Researcher: The target is NrdH-redoxin, a bacterial protein with this sequence: MSPPQNVKKPLLSAGNWANQPPAHRVTLLTKDGCHLCEDARAVVTAACRDTGSEFTEVDITTDSALLRDYANYIPVVFVDGAPWDQLRIDEQRLRNMLG

The binder is a nanobody of 120 residues, which starts as: QVQLQESGGGLVQAGGSLRLSCAASGSISGLKSVDWDRQAPGKQRELVATINAFGGTNYADSVKGRFTISRDNAKNTVYLQMNSLKPEDTAVYYCNAARISPGGERTDYWGQGTQVTVSS

Predicted complex (target, then binder):
Amino acid sequence: MSPPQNVKKPLLSAGNWANQPPAHRVTLLTKDGCHLCEDARAVVTAACRDTGSEFTEVDITTDSALLRDYANYIPVVFVDGAPWDQLRIDEQRLRNMLG
Amino acid sequence: QVQLQESGGGLVQAGGSLRLSCAASGSISGLKSVDWDRQAPGKQRELVATINAFGGTNYADSVKGRFTISRDNAKNTVYLQMNSLKPEDTAVYYCNAARISPGGERTDYWGQGTQVTVSS
């Protein structure tokens, strides 16, 4: 099976012709109505944009095991599949991790 | 792929203790959760205890105060300390894990199970 033809390219700092993989992949666990999650989303968005990383946001209400395990910990940040931080996400620390 | 292997099951007198181990072939620090389930003959499989990536725990009411789940990331092992065992705790105990990928997709891993038998 061929890979999907409709793959989005990451933002890159340098103008090159070739696709470049993201520097890191961040996973952000959240839910609607979570004010800390709004703050974390802004931090993660800016940090990923500026470091050439990308992120995926996961709504924990869509999975009962995620809700059970993480409802008291959101927002939760995983970097490259590893747990990194929770609740109040410090932008400079994240940039240092991604940069 | 993470592979899980349970150990520590056996026969024990009521009131006794056992410690189950769940050894993983890969790092458990990246797993969103590791669970212990159990299934007694003729009964539905039930969640016993769970531990998340940050060490947060949850327990079934039937074992709360008697069982303790813990993890040792350096040894890639999760434990279930079972104290004050009752005949009703007799079951096959399963270690299960879940990972969330960087892309947000869930992958589940299952162990083979270890028998715990509590005699009166």

How does it sit on the target?

Modeller: The prediction finds no reliable placement for it, so there are no initial contacts to describe. Every structure and outcome here is computed, a model's estimate of binding with no measurement behind it. Residues are numbered sequentially along each chain, without an antibody numbering scheme. Each step is compared with the reference, the best design up to that point.

Researcher: What does p.Lys32Val do in CDR1?

Modeller: It is predicted to be strongly beneficial. The nanobody now has a defined pose, with Val32 resting against the target's Leu66, Tyr70 and Phe78 and making a backbone hydrogen bond to Tyr70. Those side chains form a largely nonpolar patch, which probably suits a compact hydrocarbon much better than a long, charged lysine. The Val32 design becomes the reference.

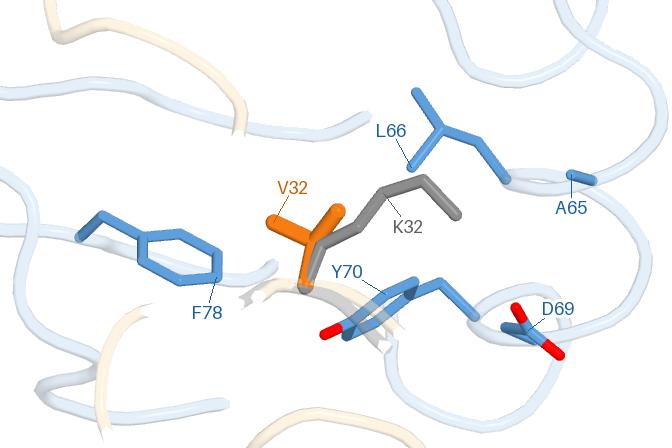
The p.Lys32Val replacement near the target's Leu66, Tyr70 and Phe78, with the old side chain gray, the new one orange and target residues blue. Each close-up shows one of several predicted models, with close polar atoms joined by dashes; some don't hold up in repeat predictions, and the text doesn't count them.

Researcher: And p.Gly30Tyr, in the same loop?

Modeller: That comes out neutral in the prediction. Gly30 only grazes the target's Phe78, Gly81 and Pro83, while tyrosine lies against Gly81 and Ala82. These small residues may offer a ring too little surface to matter. The reference keeps glycine.

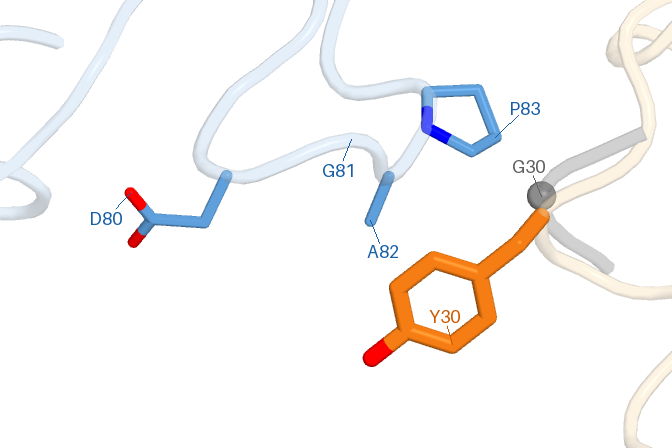
The p.Gly30Tyr replacement beside the target's Asp80, Gly81, Ala82 and Pro83.

Researcher: What happens with p.Gly104Ala in CDR3?

Modeller: The predicted effect is deleterious. Gly104 brushes the target's strand residues Thr56 and Val58, and alanine settles against Thr56. That contact does not explain the loss. The loop may need a backbone shape that glycine adopts more easily, and Gly104 stays.

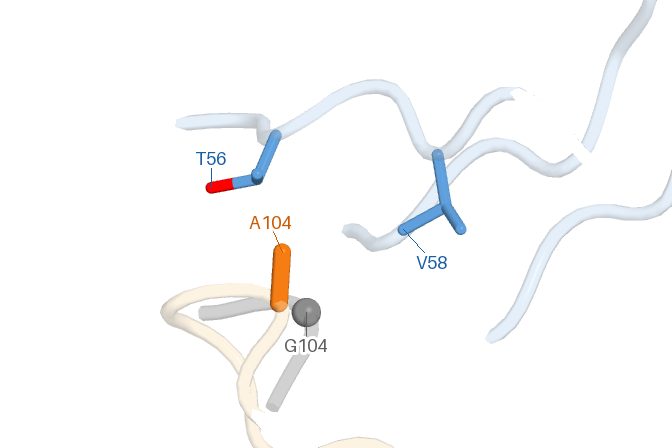
The p.Gly104Ala replacement with the target's Thr56 and Val58.

Researcher: How does p.Ala53Lys fare in CDR2?

Modeller: It is predicted to be severely deleterious. Ala53 fits against the target's Phe78 and Pro83 and has a backbone hydrogen bond to Tyr70, but with lysine the nanobody no longer finds a dependable pose. A long, charged side chain is probably hard to accommodate among those rings, so alanine remains.

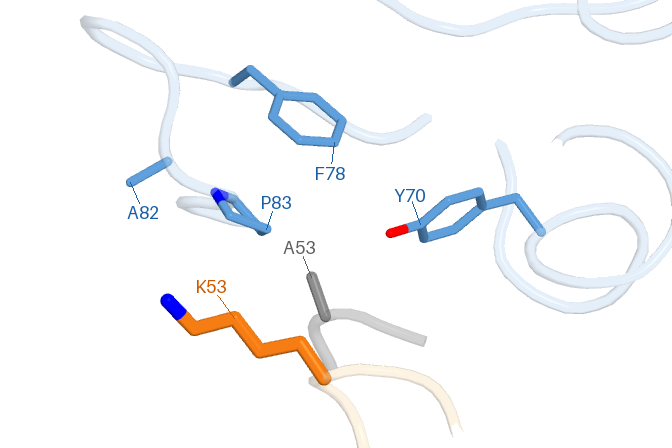
The p.Ala53Lys replacement near the target's Tyr70, Phe78, Ala82 and Pro83.

Researcher: What about p.Ala53Met?

Modeller: This is also predicted to be deleterious, though less so than lysine. Methionine keeps alanine's contacts and adds packing on the target's Tyr70, while the binder's Pro102 reaches the target's Gly81. However, the binder's Phe54 loses the target's Pro83 and Asp85, and the binder's Ile100 comes away from the target's Leu66. I infer that space is limited at position 53, so even an uncharged larger residue disturbs contacts elsewhere. The reference is unchanged.

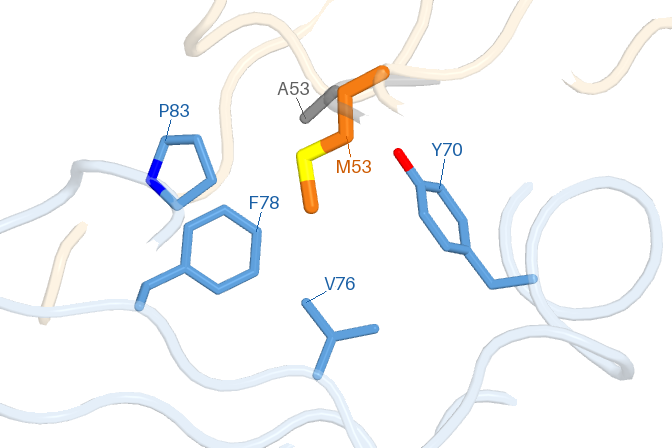
The p.Ala53Met replacement among the target's Tyr70, Val76, Phe78 and Pro83.

Researcher: Further along CDR2, what does p.Gly56Arg do?

Modeller: The model predicts a strongly deleterious effect. The binder's Gly56 hardly reaches the target's Tyr73. Arginine lies against that ring, which loses its contact with the binder's Phe54. Arginine gains no hydrogen bond or salt bridge, so its charge may be poorly accommodated, although the contacts leave the size of the loss unexplained. It is not kept.

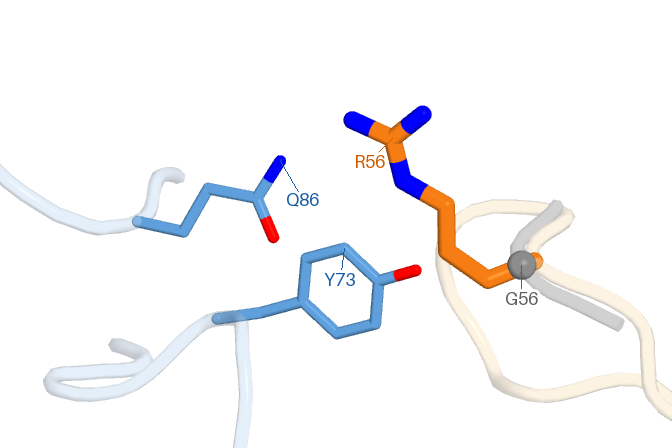
The p.Gly56Arg replacement with the target's Tyr73 and Gln86.

Researcher: And p.Phe54Asn?

Modeller: That step is predicted to be highly deleterious. The binder's Phe54 spans a broad site made of the target's Tyr70, Tyr73, Val76 and the stretch from Pro83 to Gln86. With asparagine, no trustworthy pose remains. A small polar amide presumably cannot cover the surface that the aromatic ring buries, and Phe54 stays.

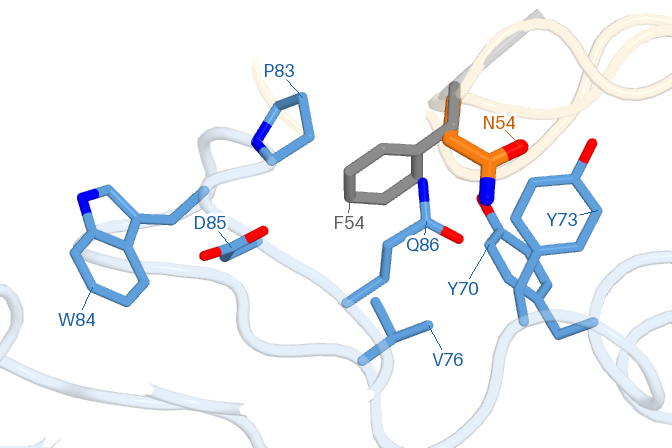
The p.Phe54Asn variant laid onto the earlier design's pose, with target residues including Tyr70, Tyr73, Val76, Pro83 and Trp84.

Researcher: What is the outcome of p.Gly56Gln?

Modeller: It is predicted to be beneficial. Where glycine only skims the target's Tyr73, glutamine packs against it and hydrogen bonds to the target's Gln86. The binder's Phe54 gives up Tyr73 just as it does with arginine, so that loss cannot be what separates the two variants. The likelier difference is an uncharged amide that reaches a polar partner. Gln56 joins Val32 in the reference.

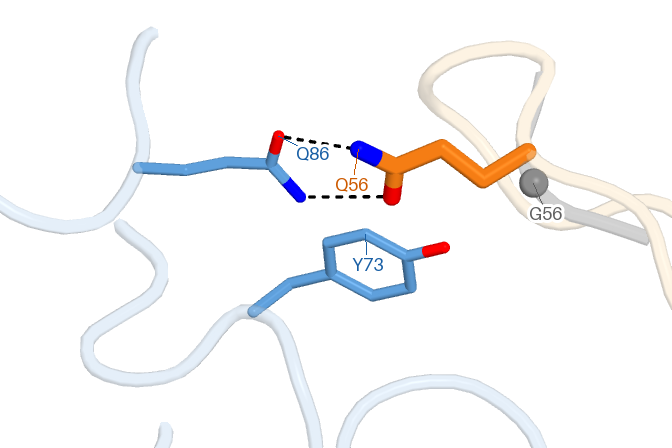
The p.Gly56Gln replacement with the target's Tyr73 and Gln86.

Researcher: How about p.Asp35Glu in CDR1?

Modeller: Here the prediction is beneficial. Both acids form a salt bridge with the target's Arg68, but with glutamate the binder's Ser33 also gains hydrogen bonds to the target's Arg68 and Asp69. The extra methylene may let the charges pair at a spacing that better suits this polar network. Glu35 is carried forward with Val32 and Gln56.

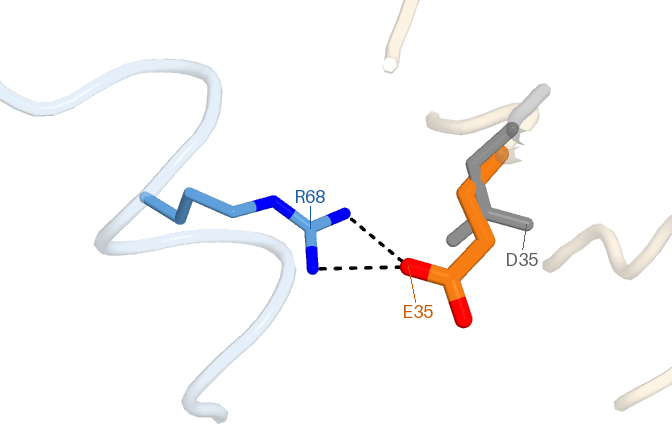
The p.Asp35Glu replacement with the target's Arg68.

Researcher: What does p.Asn52Phe do in CDR2?

Modeller: A large deleterious effect is predicted. Asn52 hydrogen bonds to the backbone of the target's Asp69 and leans on Tyr70. Phenylalanine contacts Asp69 and Tyr73 instead, and its ring cannot supply that bond. The binder's Ser33 also loses its bonds to the target's Arg68 and Asp69, and the binder's Val32 loses the target's Leu66. The bulk seems to disrupt a closely fitted region, so Asn52 is retained.

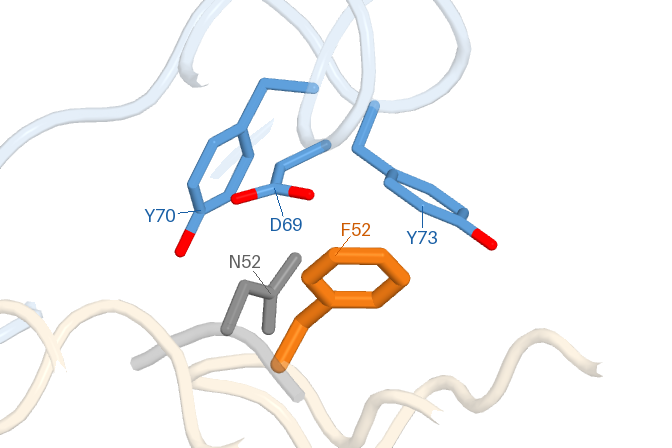
The p.Asn52Phe replacement near the target's Asp69, Tyr70 and Tyr73.

Researcher: How does p.Gly104Ala behave now that the reference has Glu35 and Gln56?

Modeller: Again it is predicted to be deleterious. Glycine's faint contact with the target's Thr56 and Val58 gives way to alanine packing on Thr56, as before. The contacts still offer no explanation, but the preference for glycine holds in both backgrounds, and it stays.

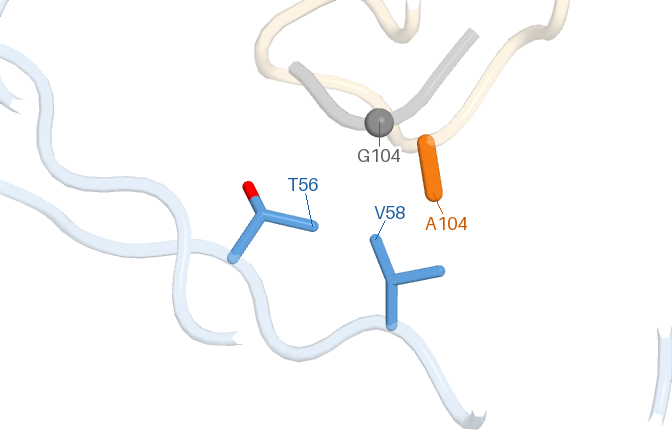
The p.Gly104Ala replacement beside the target's Thr56 and Val58.

Researcher: And p.Phe54Lys?

Modeller: The prediction is severely deleterious. In this reference, the binder's Phe54 touches the target's Tyr70, Val76, Phe78 and Pro83 through Gln86, and with lysine the placement becomes unreliable. Lysine has a hydrocarbon stem, but it is flexible and ends in a charge. Together with asparagine, this suggests that the site needs a broad nonpolar face. Phenylalanine remains.

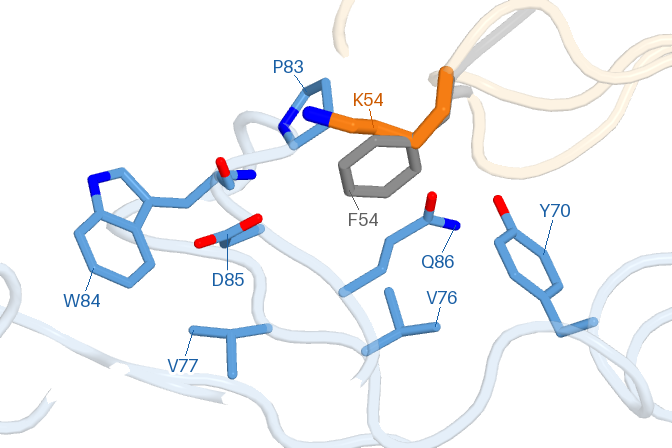
The p.Phe54Lys variant laid onto the earlier design's pose, with target residues including Tyr70, Val76, Pro83 and Trp84.

Researcher: What comes of p.Asn58Gln in CDR2?

Modeller: It is predicted to be neutral. The binder's Asn58 sits at the fringe of the target's Arg68 and Asp69. Glutamine reaches far enough to pack on Arg68 and hydrogen bond to its backbone. A bond at an exposed edge may do little more than replace one to water. The reference keeps Asn58.

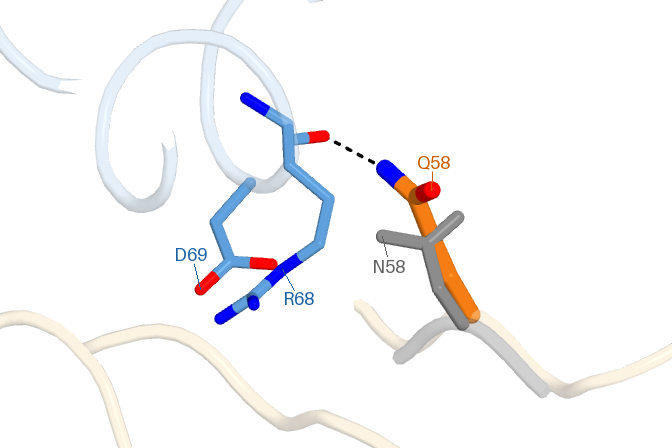
The p.Asn58Gln replacement with the target's Arg68 and Asp69.

Researcher: What about p.Pro102Phe in CDR3?

Modeller: Neutral is the prediction here too. Pro102 rests on the target's Arg25 and makes a backbone hydrogen bond to Thr27. Phenylalanine spreads over the target's Arg25, Val26, Glu54, Phe55 and Thr56, and the backbone bond moves to Thr56. The wider contact may be offset by losing proline's rigidity, so touching more of the target is not automatically a gain. Pro102 stays.

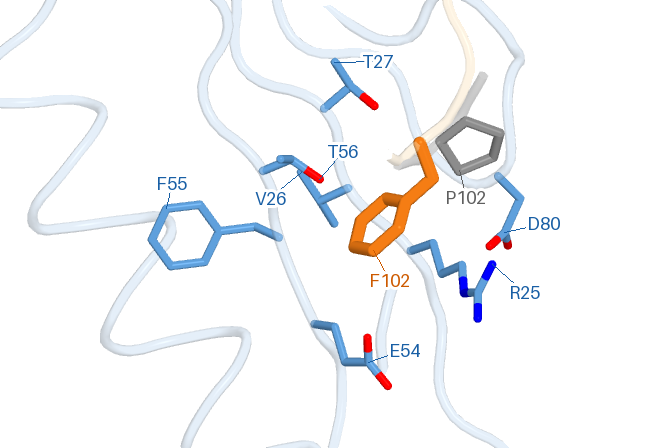
The p.Pro102Phe replacement with target residues including Arg25, Val26, Thr27, Glu54, Phe55 and Thr56.

Researcher: How does p.Arg106Tyr fare in that loop?

Modeller: It is predicted to be strongly deleterious. Arg106 lies against the target's Asp63 and forms a salt bridge with it. Tyrosine hydrogen bonds to Asp63 and packs on both it and Leu66, but has no positive charge. The missing ion pair is the likely cost, and the reference keeps arginine.

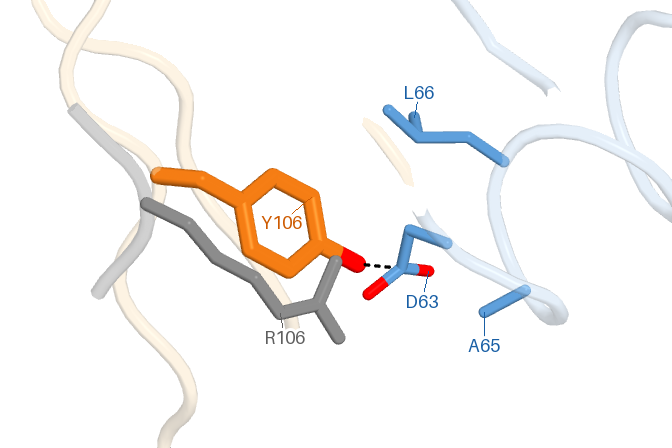
The p.Arg106Tyr replacement near the target's Asp63, Ala65 and Leu66.

Researcher: Back in CDR1, what does p.Gly30Asp do?

Modeller: The model rates it neutral. Glycine and aspartate both make only glancing contact with the target's Gly81. Since neither a ring nor an acid makes a clear difference, position 30 appears peripheral. Gly30 is left in place.

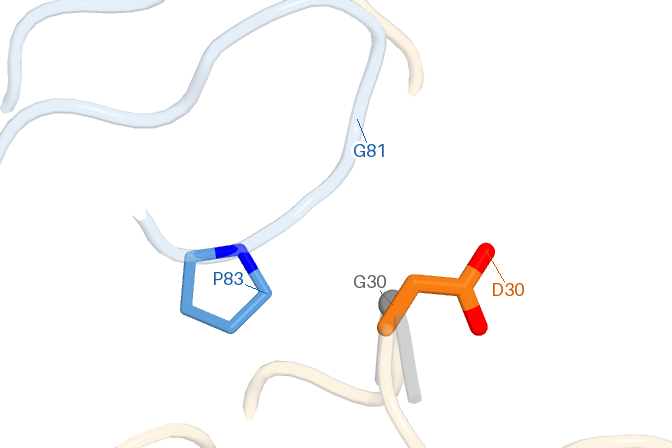
The p.Gly30Asp replacement beside the target's Gly81 and Pro83.

Researcher: And p.Gln56Ser in CDR2?

Modeller: That replacement is predicted to be deleterious. Serine still packs on the target's Tyr73 and forms a hydrogen bond with it, but glutamine's bond to the target's Gln86 is gone. Glycine, arginine and serine all lack that bond, which supports the inference that reaching Gln86 is what favors glutamine. Gln56 remains.

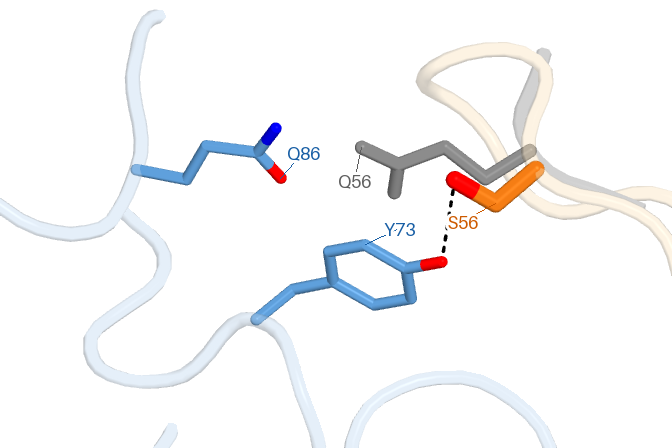
The p.Gln56Ser replacement with the target's Tyr73 and Gln86.

Researcher: What happens with p.Ile100Ser in CDR3?

Modeller: Its predicted effect is highly deleterious. Ile100 packs against the target's Leu66, whereas with serine the nanobody shifts position. Ser100 contacts and hydrogen bonds to the target's Asp69, with a backbone bond to Tyr70. The binder's Asn52 and Phe54 pick up the target's Tyr73, and the binder's Pro102 packs on the target's Thr27. Yet the binder's Val32 loses its packing on the target's Leu66 and Phe78 and its backbone bond to Tyr70. Isoleucine probably helps seat the nanobody on the nonpolar patch, a role the new contacts do not replace. It is retained.

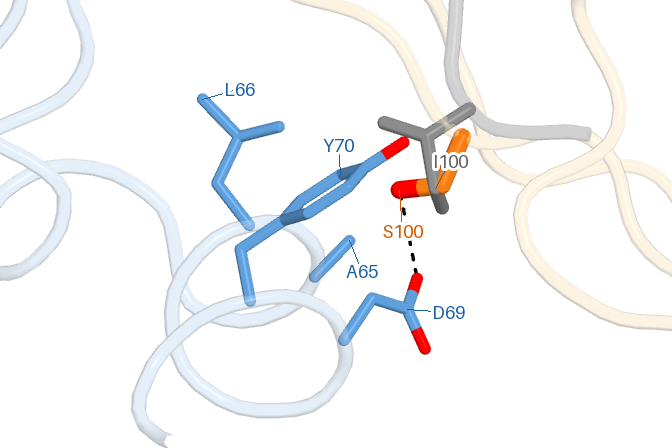
The p.Ile100Ser replacement, with the old binder laid onto the new pose, near the target's Ala65, Leu66, Asp69 and Tyr70.

Researcher: What does p.Arg106His do?

Modeller: It is predicted to be strongly deleterious. Histidine touches the target's Asp63 and hydrogen bonds to it, but arginine's salt bridge disappears. Histidine is shorter and mostly uncharged near neutral pH. As with tyrosine, a hydrogen bond seems a poor substitute for the charge pair, so Arg106 stays.

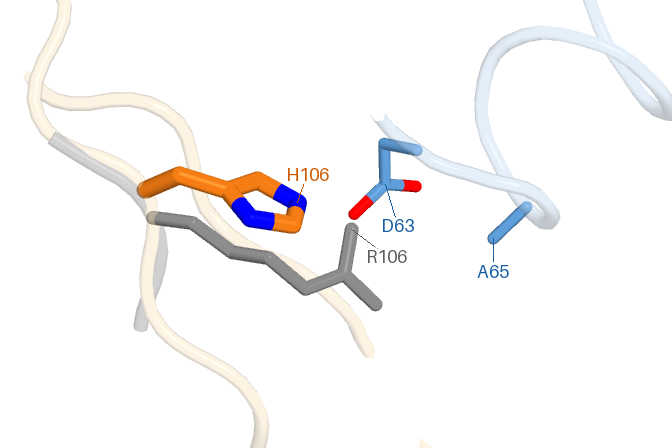
The p.Arg106His replacement with the target's Asp63 and Ala65.

Researcher: Which design comes out best overall?

Modeller: The one carrying p.Lys32Val + p.Asp35Glu + p.Gly56Gln. It has a confidently modelled interface, and its predicted binding is far better than that of the starting design. Its sequence is: QVQLQESGGGLVQAGGSLRLSCAASGSISGLVSVEWDRQAPGKQRELVATINAFGQTNYADSVKGRFTISRDNAKNTVYLQMNSLKPEDTAVYYCNAARISPGGERTDYWGQGTQVTVSS

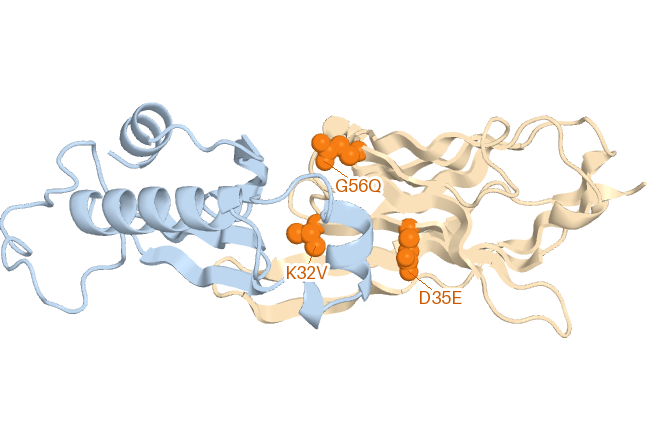
The whole final complex, with the target pale blue, the binder pale orange and the side chains that differ from the start as orange spheres.

Researcher: So what does this target want from a binder?

Modeller: The predictions favor closely fitted nonpolar side chains over the target's Leu66, Tyr70, Phe78 and Pro83. On the binder, that means compact Val32, small Ala53, hydrophobic Ile100 and an aromatic ring at position 54 that extends toward the target's Trp84.

Around that core, they favor polar groups with the right reach and charge. The binder's Glu35 pairs with the target's Arg68, and its Arg106 with the target's Asp63. Its Asn52 bonds to the backbone of the target's Asp69, and its Gln56 to the target's Gln86. The binder's Ser33, Thr50 and framework Leu47 also meet the target around Arg68 and Asp69, though none is varied here.

Binder positions 30, 58 and 102 tolerate the replacements tried without a clear gain, while 104 prefers glycine to alanine. The predictions weigh against lysine in the nonpolar core, added bulk at 52 or 53, small polar residues at 54 or 100, arginine or serine in place of Gln56, and giving up the positive charge at 106.